# Shaping a nanobody against a CRISPR-associated protein

The target is a bacterial CRISPR-associated protein, possibly a single domain of it.

Target sequence: MPKPHTLLCTIGTSLFHPNLSKLKDATRDPTLAALAQAYGLIDWQKVAELLHELEPTDRLCGAEINSVTDLLKQGFIERVHLHLLHSDTDDGQAIAKILQFYFKADGWQVTPHRVEGLRDDDPRAFRTHGLRNLAKIFGERVRETGAGFCAINATGGYKAQIAIAVLMGQALDIPVYYKHERFDAIIPFPPMPVALDFSIWQRASGMFMVLGKGEVVPWEQYREDWDERFETLINREEIDGND

The binder is a 126-residue nanobody that starts as: DVQLVESGGGLVQAGGSLRLSCAASGFTFSKKAMYWGRQAPGKGREWVSGILGSGSTTAYASSVKGRFTISRDNAKNTLYLQMNNLKPEDTALYYCVKRTDISIDDPDELSDNDYWGQGTQVTVSS

Predicted complex (target, then binder):
Amino acid sequence: MPKPHTLLCTIGTSLFHPNLSKLKDATRDPTLAALAQAYGLIDWQKVAELLHELEPTDRLCGAEINSVTDLLKQGFIERVHLHLLHSDTDDGQAIAKILQFYFKADGWQVTPHRVEGLRDDDPRAFRTHGLRNLAKIFGERVRETGAGFCAINATGGYKAQIAIAVLMGQALDIPVYYKHERFDAIIPFPPMPVALDFSIWQRASGMFMVLGKGEVVPWEQYREDWDERFETLINREEIDGND
Amino acid sequence: DVQLVESGGGLVQAGGSLRLSCAASGFTFSKKAMYWGRQAPGKGREWVSGILGSGSTTAYASSVKGRFTISRDNAKNTLYLQMNNLKPEDTALYYCVKRTDISIDDPDELSDNDYWGQGTQVTVSS
Repeated sequence: MPKPHTLLCTIGTSLFHPNLSKLKDATRDPTLAALAQAYGLIDWQKVAELLHELEPTDRLCGAEINSVTDLLKQGFIERVHLHLLHSDTDDGQAIAKILQFYFKADGWQVTPHRVEGLRDDDPRAFRTHGLRNLAKIFGERVRETGAGFCAINATGGYKAQIAIAVLMGQALDIPVYYKHERFDAIIPFPPMPVALDFSIWQRASGMFMVLGKGEVVPWEQYREDWDERFETLINREEIDGND
Repeated sequence: DVQLVESGGGLVQAGGSLRLSCAASGFTFSKKAMYWGRQAPGKGREWVSGILGSGSTTAYASSVKGRFTISRDNAKNTLYLQMNNLKPEDTALYYCVKRTDISIDDPDELSDNDYWGQGTQVTVSS
């Protein structure tokens, strides 16, 4: 199998909070002083240039730069195309712009995507629209490129996004990676022998509501029957008739 | 591999001058900020000065500002520290440093995990 050359990367806010937003005028370090100035002037191209003054493993560069760098160094991916899936916020768009400048200068083809509804100031919209739209973008981008060439980097973003990224990796038969900041290591989530597409996710939403109402399904039974699950899900669609 | 080789240290009387050099290799020198650190006998490592990859911005510890000048020659991959009006308290082992992880809470604190040269001794007699 060829290495993935197309990386779908979820984008968090750590580059701004706490990193760049915490910088102070009193810092003596010339890199931090220049970054603070560029950040205050909203000069995102200059911010990206100054981040190249740092080691890409410097935590000030943020989780996205750290994790993409480690994926390359450890041989999990090839440097071709990077999709940046960012929150539907001003900070998300700004961070994605900085990362676009940064990674283009590093030789990547970079495509940013605003994930409609993905924001932390509206938890209902986040759960109903944000996560669904994230999954839709994953599916569309993988269909365009081919699953054999894609991987997901789920390091950046909200914790709920990691779960969606892992589920989509299983459904699309692509690897999902996560860099754990405490271990300073890439954690792979290889695909298992199951399949999930967007239409299955829509139909399974009724099952999630049933489970949320306190009905119990043993995890071991659910896991162990995944091959039969494909046939069962198809048959249950016809039986249930309501999703 | 990152290599940093300092030179130009020596013994000098108070009020004198020295110019330190650091030959750098193993990375794109012109794209990286560079630093001088020092360690006096019986003390911890101390940040002395820093300069952006372009050379456009410099910074100094308050104890050396006005007396020391950091500079770089990107064509020669060389970092410099011009030290004027030297004082006995400047006596230290001086290091060329390439930083790996800059703390925004303690930006002047150099780390043992940074890339350090072997150092060049500067001794200032009273």

Numbering runs sequentially along each chain, rather than by an antibody scheme. The target's site includes a loop bearing Arg28 and Asp29, an acidic stretch with Glu53, Glu55 and Asp58, and nonpolar helical residues such as Pro18, Leu23, Pro30, Leu32 and Leu60.

Every structure and outcome here comes from prediction, not from measurement. Each design makes one swap in the incumbent, the best binder so far.

## Design 1: Asp105Thr

Q: Can you tell me whether Asp105Thr, in the binder's CDR3, improves or worsens predicted binding?

A: Neither; it looks neutral. Asp105 forms a salt bridge with target Lys22, whereas threonine only grazes target Lys24. The bridge seems to be worth little, as is common for charge pairs exposed to water. The starting design remains the incumbent.

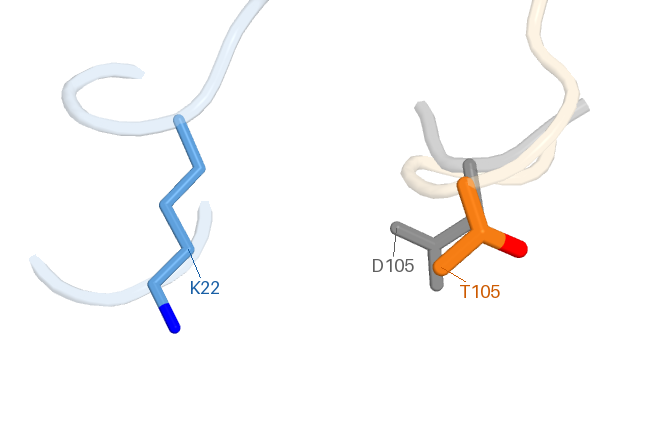
Asp105Thr beside target Lys22, with the old side chain in gray, the new one in orange and the target in blue. In every panel, a dashed line is a polar contact in that particular model; the description keeps to bonds found in a majority of the models.

## Design 2: Thr100Leu

Q: Is it correct to say that Thr100Leu, also in CDR3, is predicted to outperform the incumbent?

A: No; performance is on par. Thr100 brushes target Glu55 and Asp58, and the larger leucine rests against Glu55. A nonpolar side chain probably gains little from a charged neighbor. The swap is not kept.

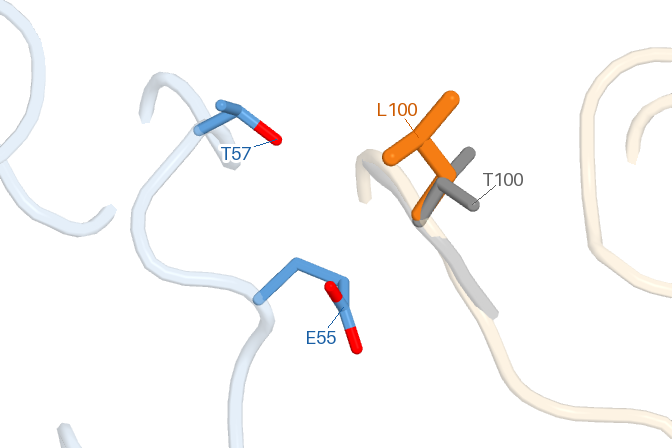
Thr100Leu with target Glu55 and Thr57.

## Design 3: Ile102Asn

Q: Is modelled binding better after Ile102Asn in CDR3, or not?

A: It is far worse. Ile102 lies against target Asp29 and Leu32 while its backbone hydrogen-bonds to target Asp58. Asparagine keeps only a faint touch on Asp58. Elsewhere, binder Asp108 gains contact with target Thr27, and binder Asp105 loses its salt bridge. A polar amide is likely a poor partner for Leu32, leaving the loop less well seated. Ile102 stays.

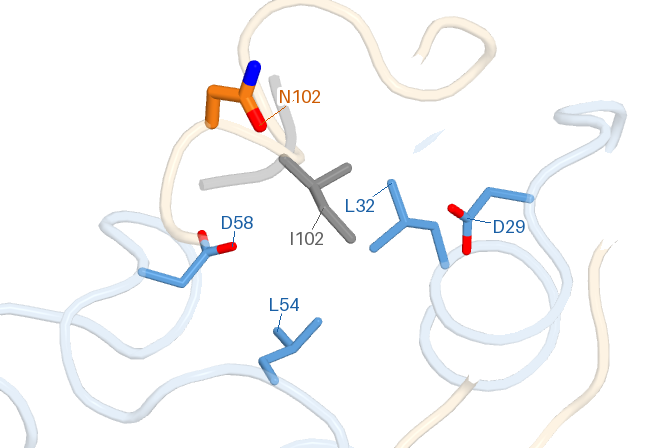
Ile102Asn with target Asp29, Leu32, Leu54 and Asp58.

## Design 4: Ile104Tyr

Q: My colleague expects Ile104Tyr, in CDR3, to bind more poorly than the incumbent. Do the predictions agree?

A: Yes, and by a wide margin. Ile104 nestles among target Asn19, Lys22, Leu23 and Leu60. Tyrosine adds a hydrogen bond to Asn19 and still meets Leu60, but gives up Lys22 and Leu23, and the neighboring binder Asp105 loses its salt bridge. The rigid ring may be too bulky for this patch. The swap is dropped.

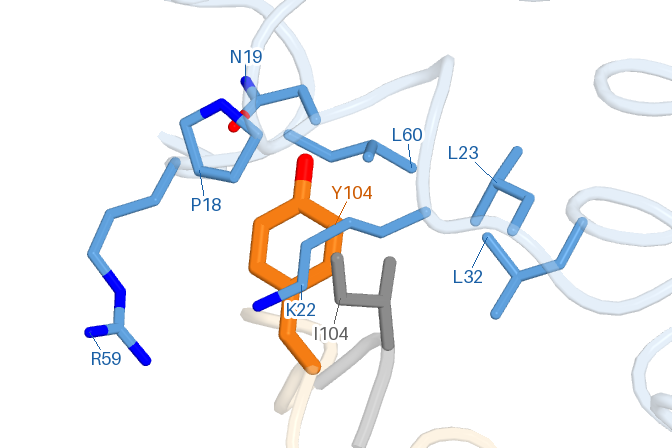
Ile104Tyr among target Pro18, Asn19, Lys22, Leu23, Leu32, Arg59 and Leu60.

## Design 5: Arg99Phe

Q: Could you help me check whether the CDR3 swap Arg99Phe gives a better predicted binder than the incumbent?

A: It gives a much poorer one. Arg99 makes a salt bridge with target Asp29, and with phenylalanine the binder cannot be placed reliably on the target. An uncharged ring cannot replace that pairing, which suggests that this bridge helps anchor the complex. Arg99 stays.

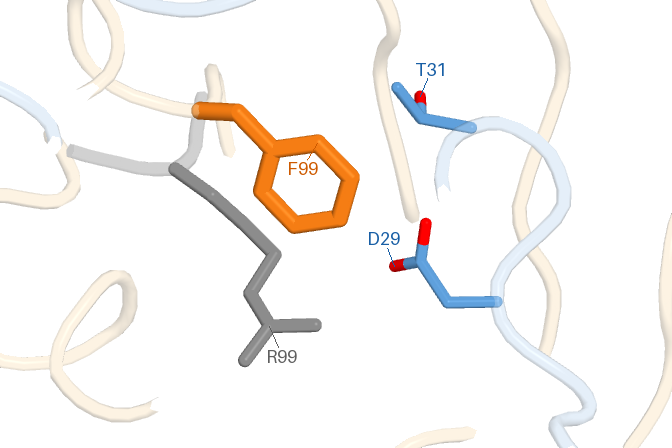
Arg99Phe laid onto the earlier design's pose, with target Asp29 and Thr31.

## Design 6: Gly50Ser

Q: Where does Gly50Ser, in CDR2, land relative to the incumbent?

A: Far below it in the predictions. Gly50 just grazes target Pro30, and the serine variant has no dependable bound arrangement. So light a contact does not explain the loss; perhaps there is no room for a side chain. Glycine is retained.

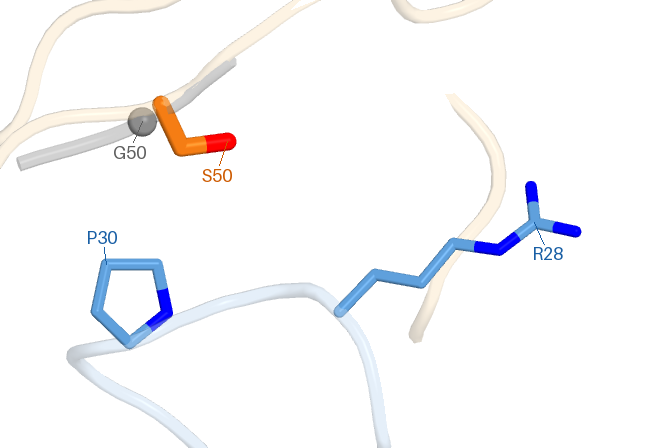
Gly50Ser with target Arg28 and Pro30.

## Design 7: Gly53Asn

Q: Does Gly53Asn, further along CDR2, improve or worsen computed binding?

A: It worsens it. Gly53 hydrogen-bonds to target Glu53 through its backbone. Asparagine presses against the same glutamate and bonds through its side chain, but the backbone bond disappears. Binder Ala59 also loses contact with target Pro30, and binder Asp101 loses its salt bridge to target Arg59. Making room for the amide may shift the binder. The swap is discarded.

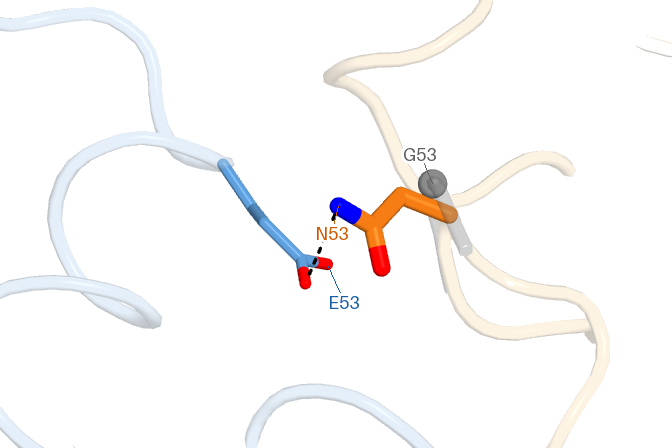
Gly53Asn beside target Glu53.

## Design 8: Pro107Lys

Q: Would it be fair to say that Pro107Lys, in CDR3, outperforms the incumbent?

A: No; it is predicted to underperform badly. Pro107 sits against target Leu32, while the lysine variant yields no trustworthy placement. Proline offers a nonpolar surface and stiffens the loop, and a flexible, charged lysine plausibly undoes both. Pro107 stays.

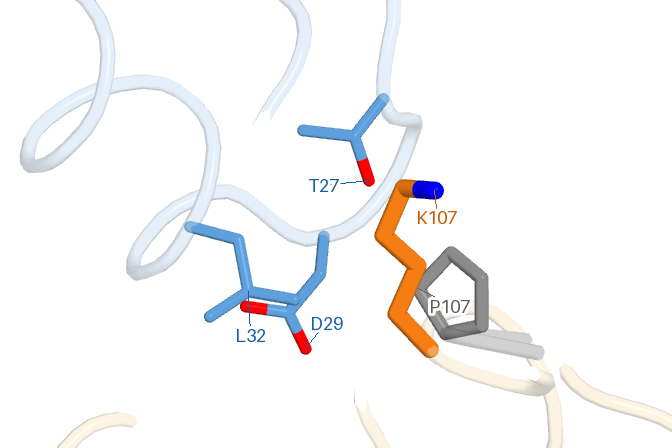
Pro107Lys with target Thr27, Asp29 and Leu32.

## Design 9: Ile104Val

Q: Is predicted binding better after Ile104Val, or not?

A: Not better; it is about the same. Of isoleucine's target partners, the shorter valine keeps only Leu23, losing Asn19, Lys22 and Leu60. The contacts alone do not explain why this costs so little, but the patch seems to tolerate a small aliphatic group better than tyrosine's ring. The incumbent is unchanged.

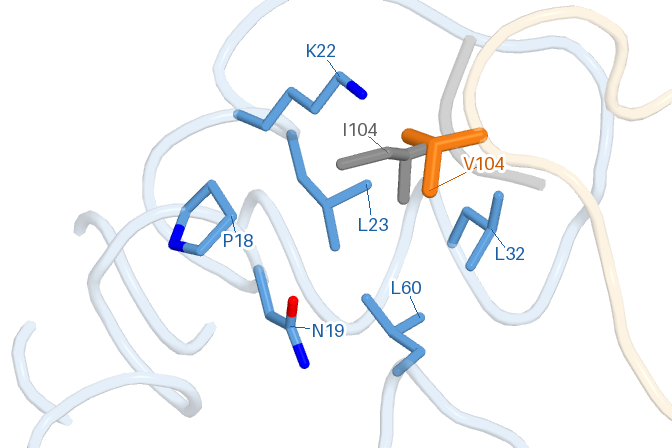
Ile104Val among target Pro18, Asn19, Lys22, Leu23, Leu32 and Leu60.

## Design 10: Ile104Leu

Q: Is it true, as my colleague thinks, that Ile104Leu weakens modelled binding?

A: No, this variant is predicted to bind more strongly. Leucine keeps target Asn19, Lys22 and Leu60 and trades Leu23 for Pro18. Binder Asp101 now leans on target Arg59, and binder Asp108 meets target Thr27 and hydrogen-bonds to the backbone of target Arg28. Binder Thr57, however, loses target Pro30.

Leucine matches isoleucine in size but branches farther from the backbone, so its shape may let CDR3 settle more snugly. This design becomes the incumbent.

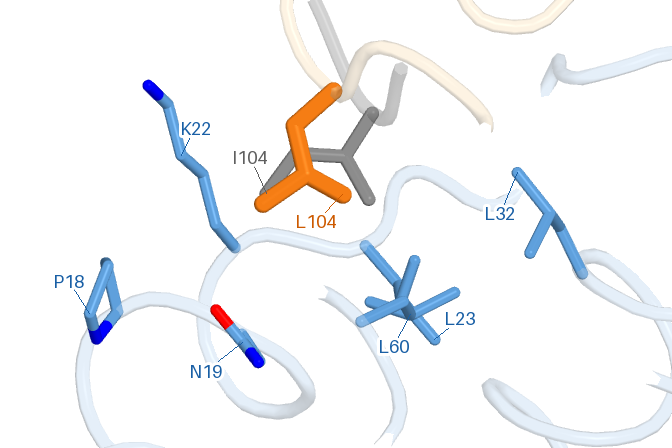
Ile104Leu among target Pro18, Asn19, Lys22, Leu23, Leu32 and Leu60.

## Design 11: Gly50Trp

Q: I would be grateful for a check: is the Gly50Trp version expected to bind better than the incumbent?

A: No, it is expected to bind far more poorly. Glycine's slight touch on target Pro30 gives way to a complex that cannot be modelled with confidence. Small, polar serine and large, aromatic tryptophan both fail here, suggesting that this CDR2 position needs glycine's tiny size or backbone freedom. Gly50 stays.

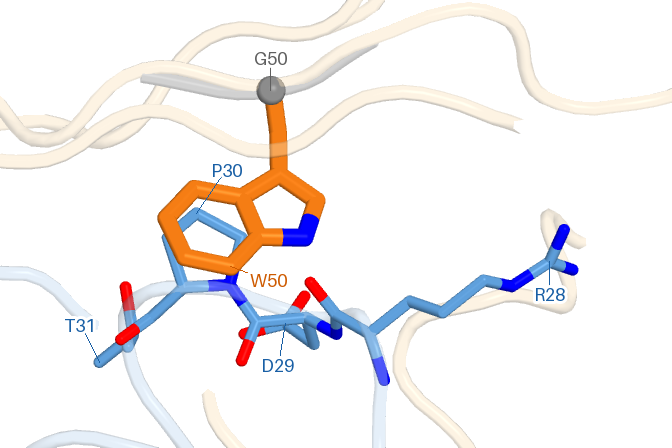
Gly50Trp laid onto the earlier design's pose, with target Arg28, Asp29, Pro30 and Thr31.

## Design 12: Gly53Ser

Q: Where does Gly53Ser land relative to the incumbent?

A: Above it in predicted binding. Serine preserves glycine's backbone hydrogen bond to target Glu53 and adds a bond from its hydroxyl. In CDR1, binder Tyr35 also gains a hydrogen bond to target Thr31. Unlike asparagine, serine appears small enough to engage the carboxylate without displacing the backbone. This design, which also carries Leu104, becomes the incumbent.

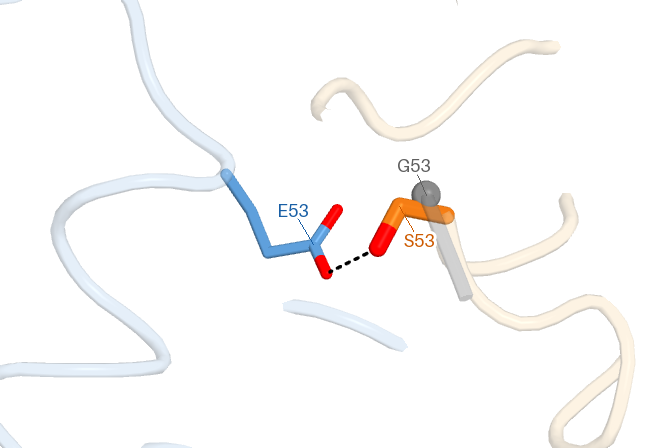
Gly53Ser beside target Glu53.

## Design 13: Thr58Gly

Q: Can you tell me whether Thr58Gly, in CDR2, helps or hurts predicted binding?

A: Neither; it looks neutral. Thr58 only skims target Pro30, and glycine makes no lasting contact. Binder Asp108 gains a hydrogen bond to target Thr27, while binder Tyr35 loses its bond to target Thr31 and binder Leu104 loses target Pro18. The threonine seems peripheral, and the incumbent stands.

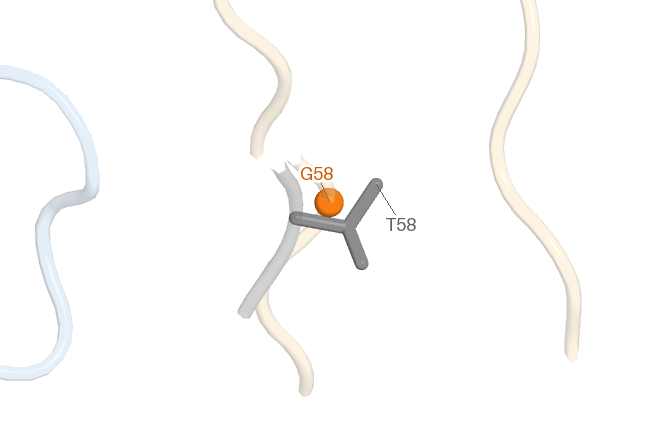
Thr58Gly, with no target residue near enough to be drawn.

## Design 14: Leu104Gln

Q: Is it correct to say that Leu104Gln outperforms the incumbent in computed binding?

A: No; it underperforms. In the incumbent, Leu104 rests against target Pro18, Asn19, Lys22 and Leu23. Glutamine hydrogen-bonds to Asn19 and touches target Leu60 but leaves the others, while binder Pro107 gains contact with target Leu32. As with tyrosine, a bond to Asn19 apparently cannot make up for a poorer nonpolar fit. Leu104 stays.

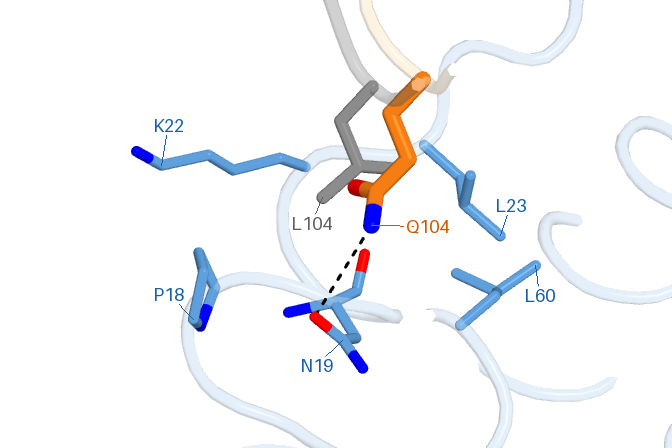
Leu104Gln among target Pro18, Asn19, Lys22, Leu23 and Leu60.

## What this target wants from a binder

The best design overall is Gly53Ser/Ile104Leu. It is predicted to bind far better than the start, and its interface is modelled with confidence.

Final sequence: DVQLVESGGGLVQAGGSLRLSCAASGFTFSKKAMYWGRQAPGKGREWVSGILSSGSTTAYASSVKGRFTISRDNAKNTLYLQMNNLKPEDTALYYCVKRTDISLDDPDELSDNDYWGQGTQVTVSS

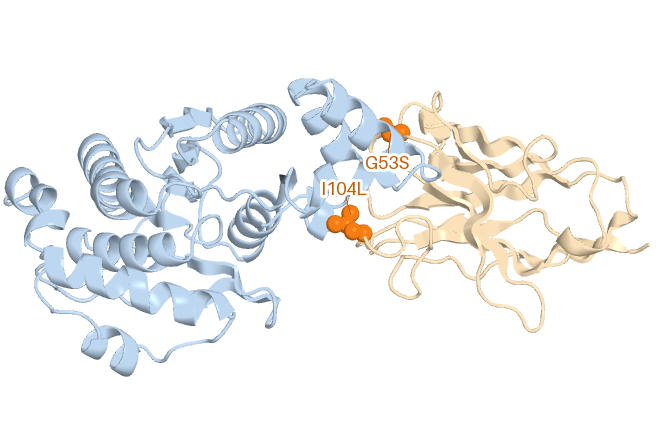
The whole final complex, with the target in pale blue, the binder in pale orange and the side chains from Gly53Ser/Ile104Leu as orange spheres.

In CDR3, the predictions favor aliphatic side chains against the target's helices: isoleucine at 102 beside target Leu32, and leucine at 104, ahead of isoleucine or valine. They also favor arginine at 99 to pair with target Asp29, and proline at 107, possibly for loop shape. In CDR2, they favor small residues: glycine at 50, and serine at 53 to bond with target Glu53.

Other modelled contacts are untested by swaps. Binder Lys32, Ala33 and Lys98 engage the target's acidic stretch, while binder Tyr35, Trp47, Leu52 and Asp108 cover target Arg28 through Thr31. Binder positions 58, 100 and 105 are indifferent to the swaps tried.

The predictions disfavor polar amides at binder positions 53, 102 and 104, aromatic rings at 99 and 104, lysine at 107, and either side chain tried at 50. They favor a new hydrogen bond when it leaves the existing packing and backbone bonds in place.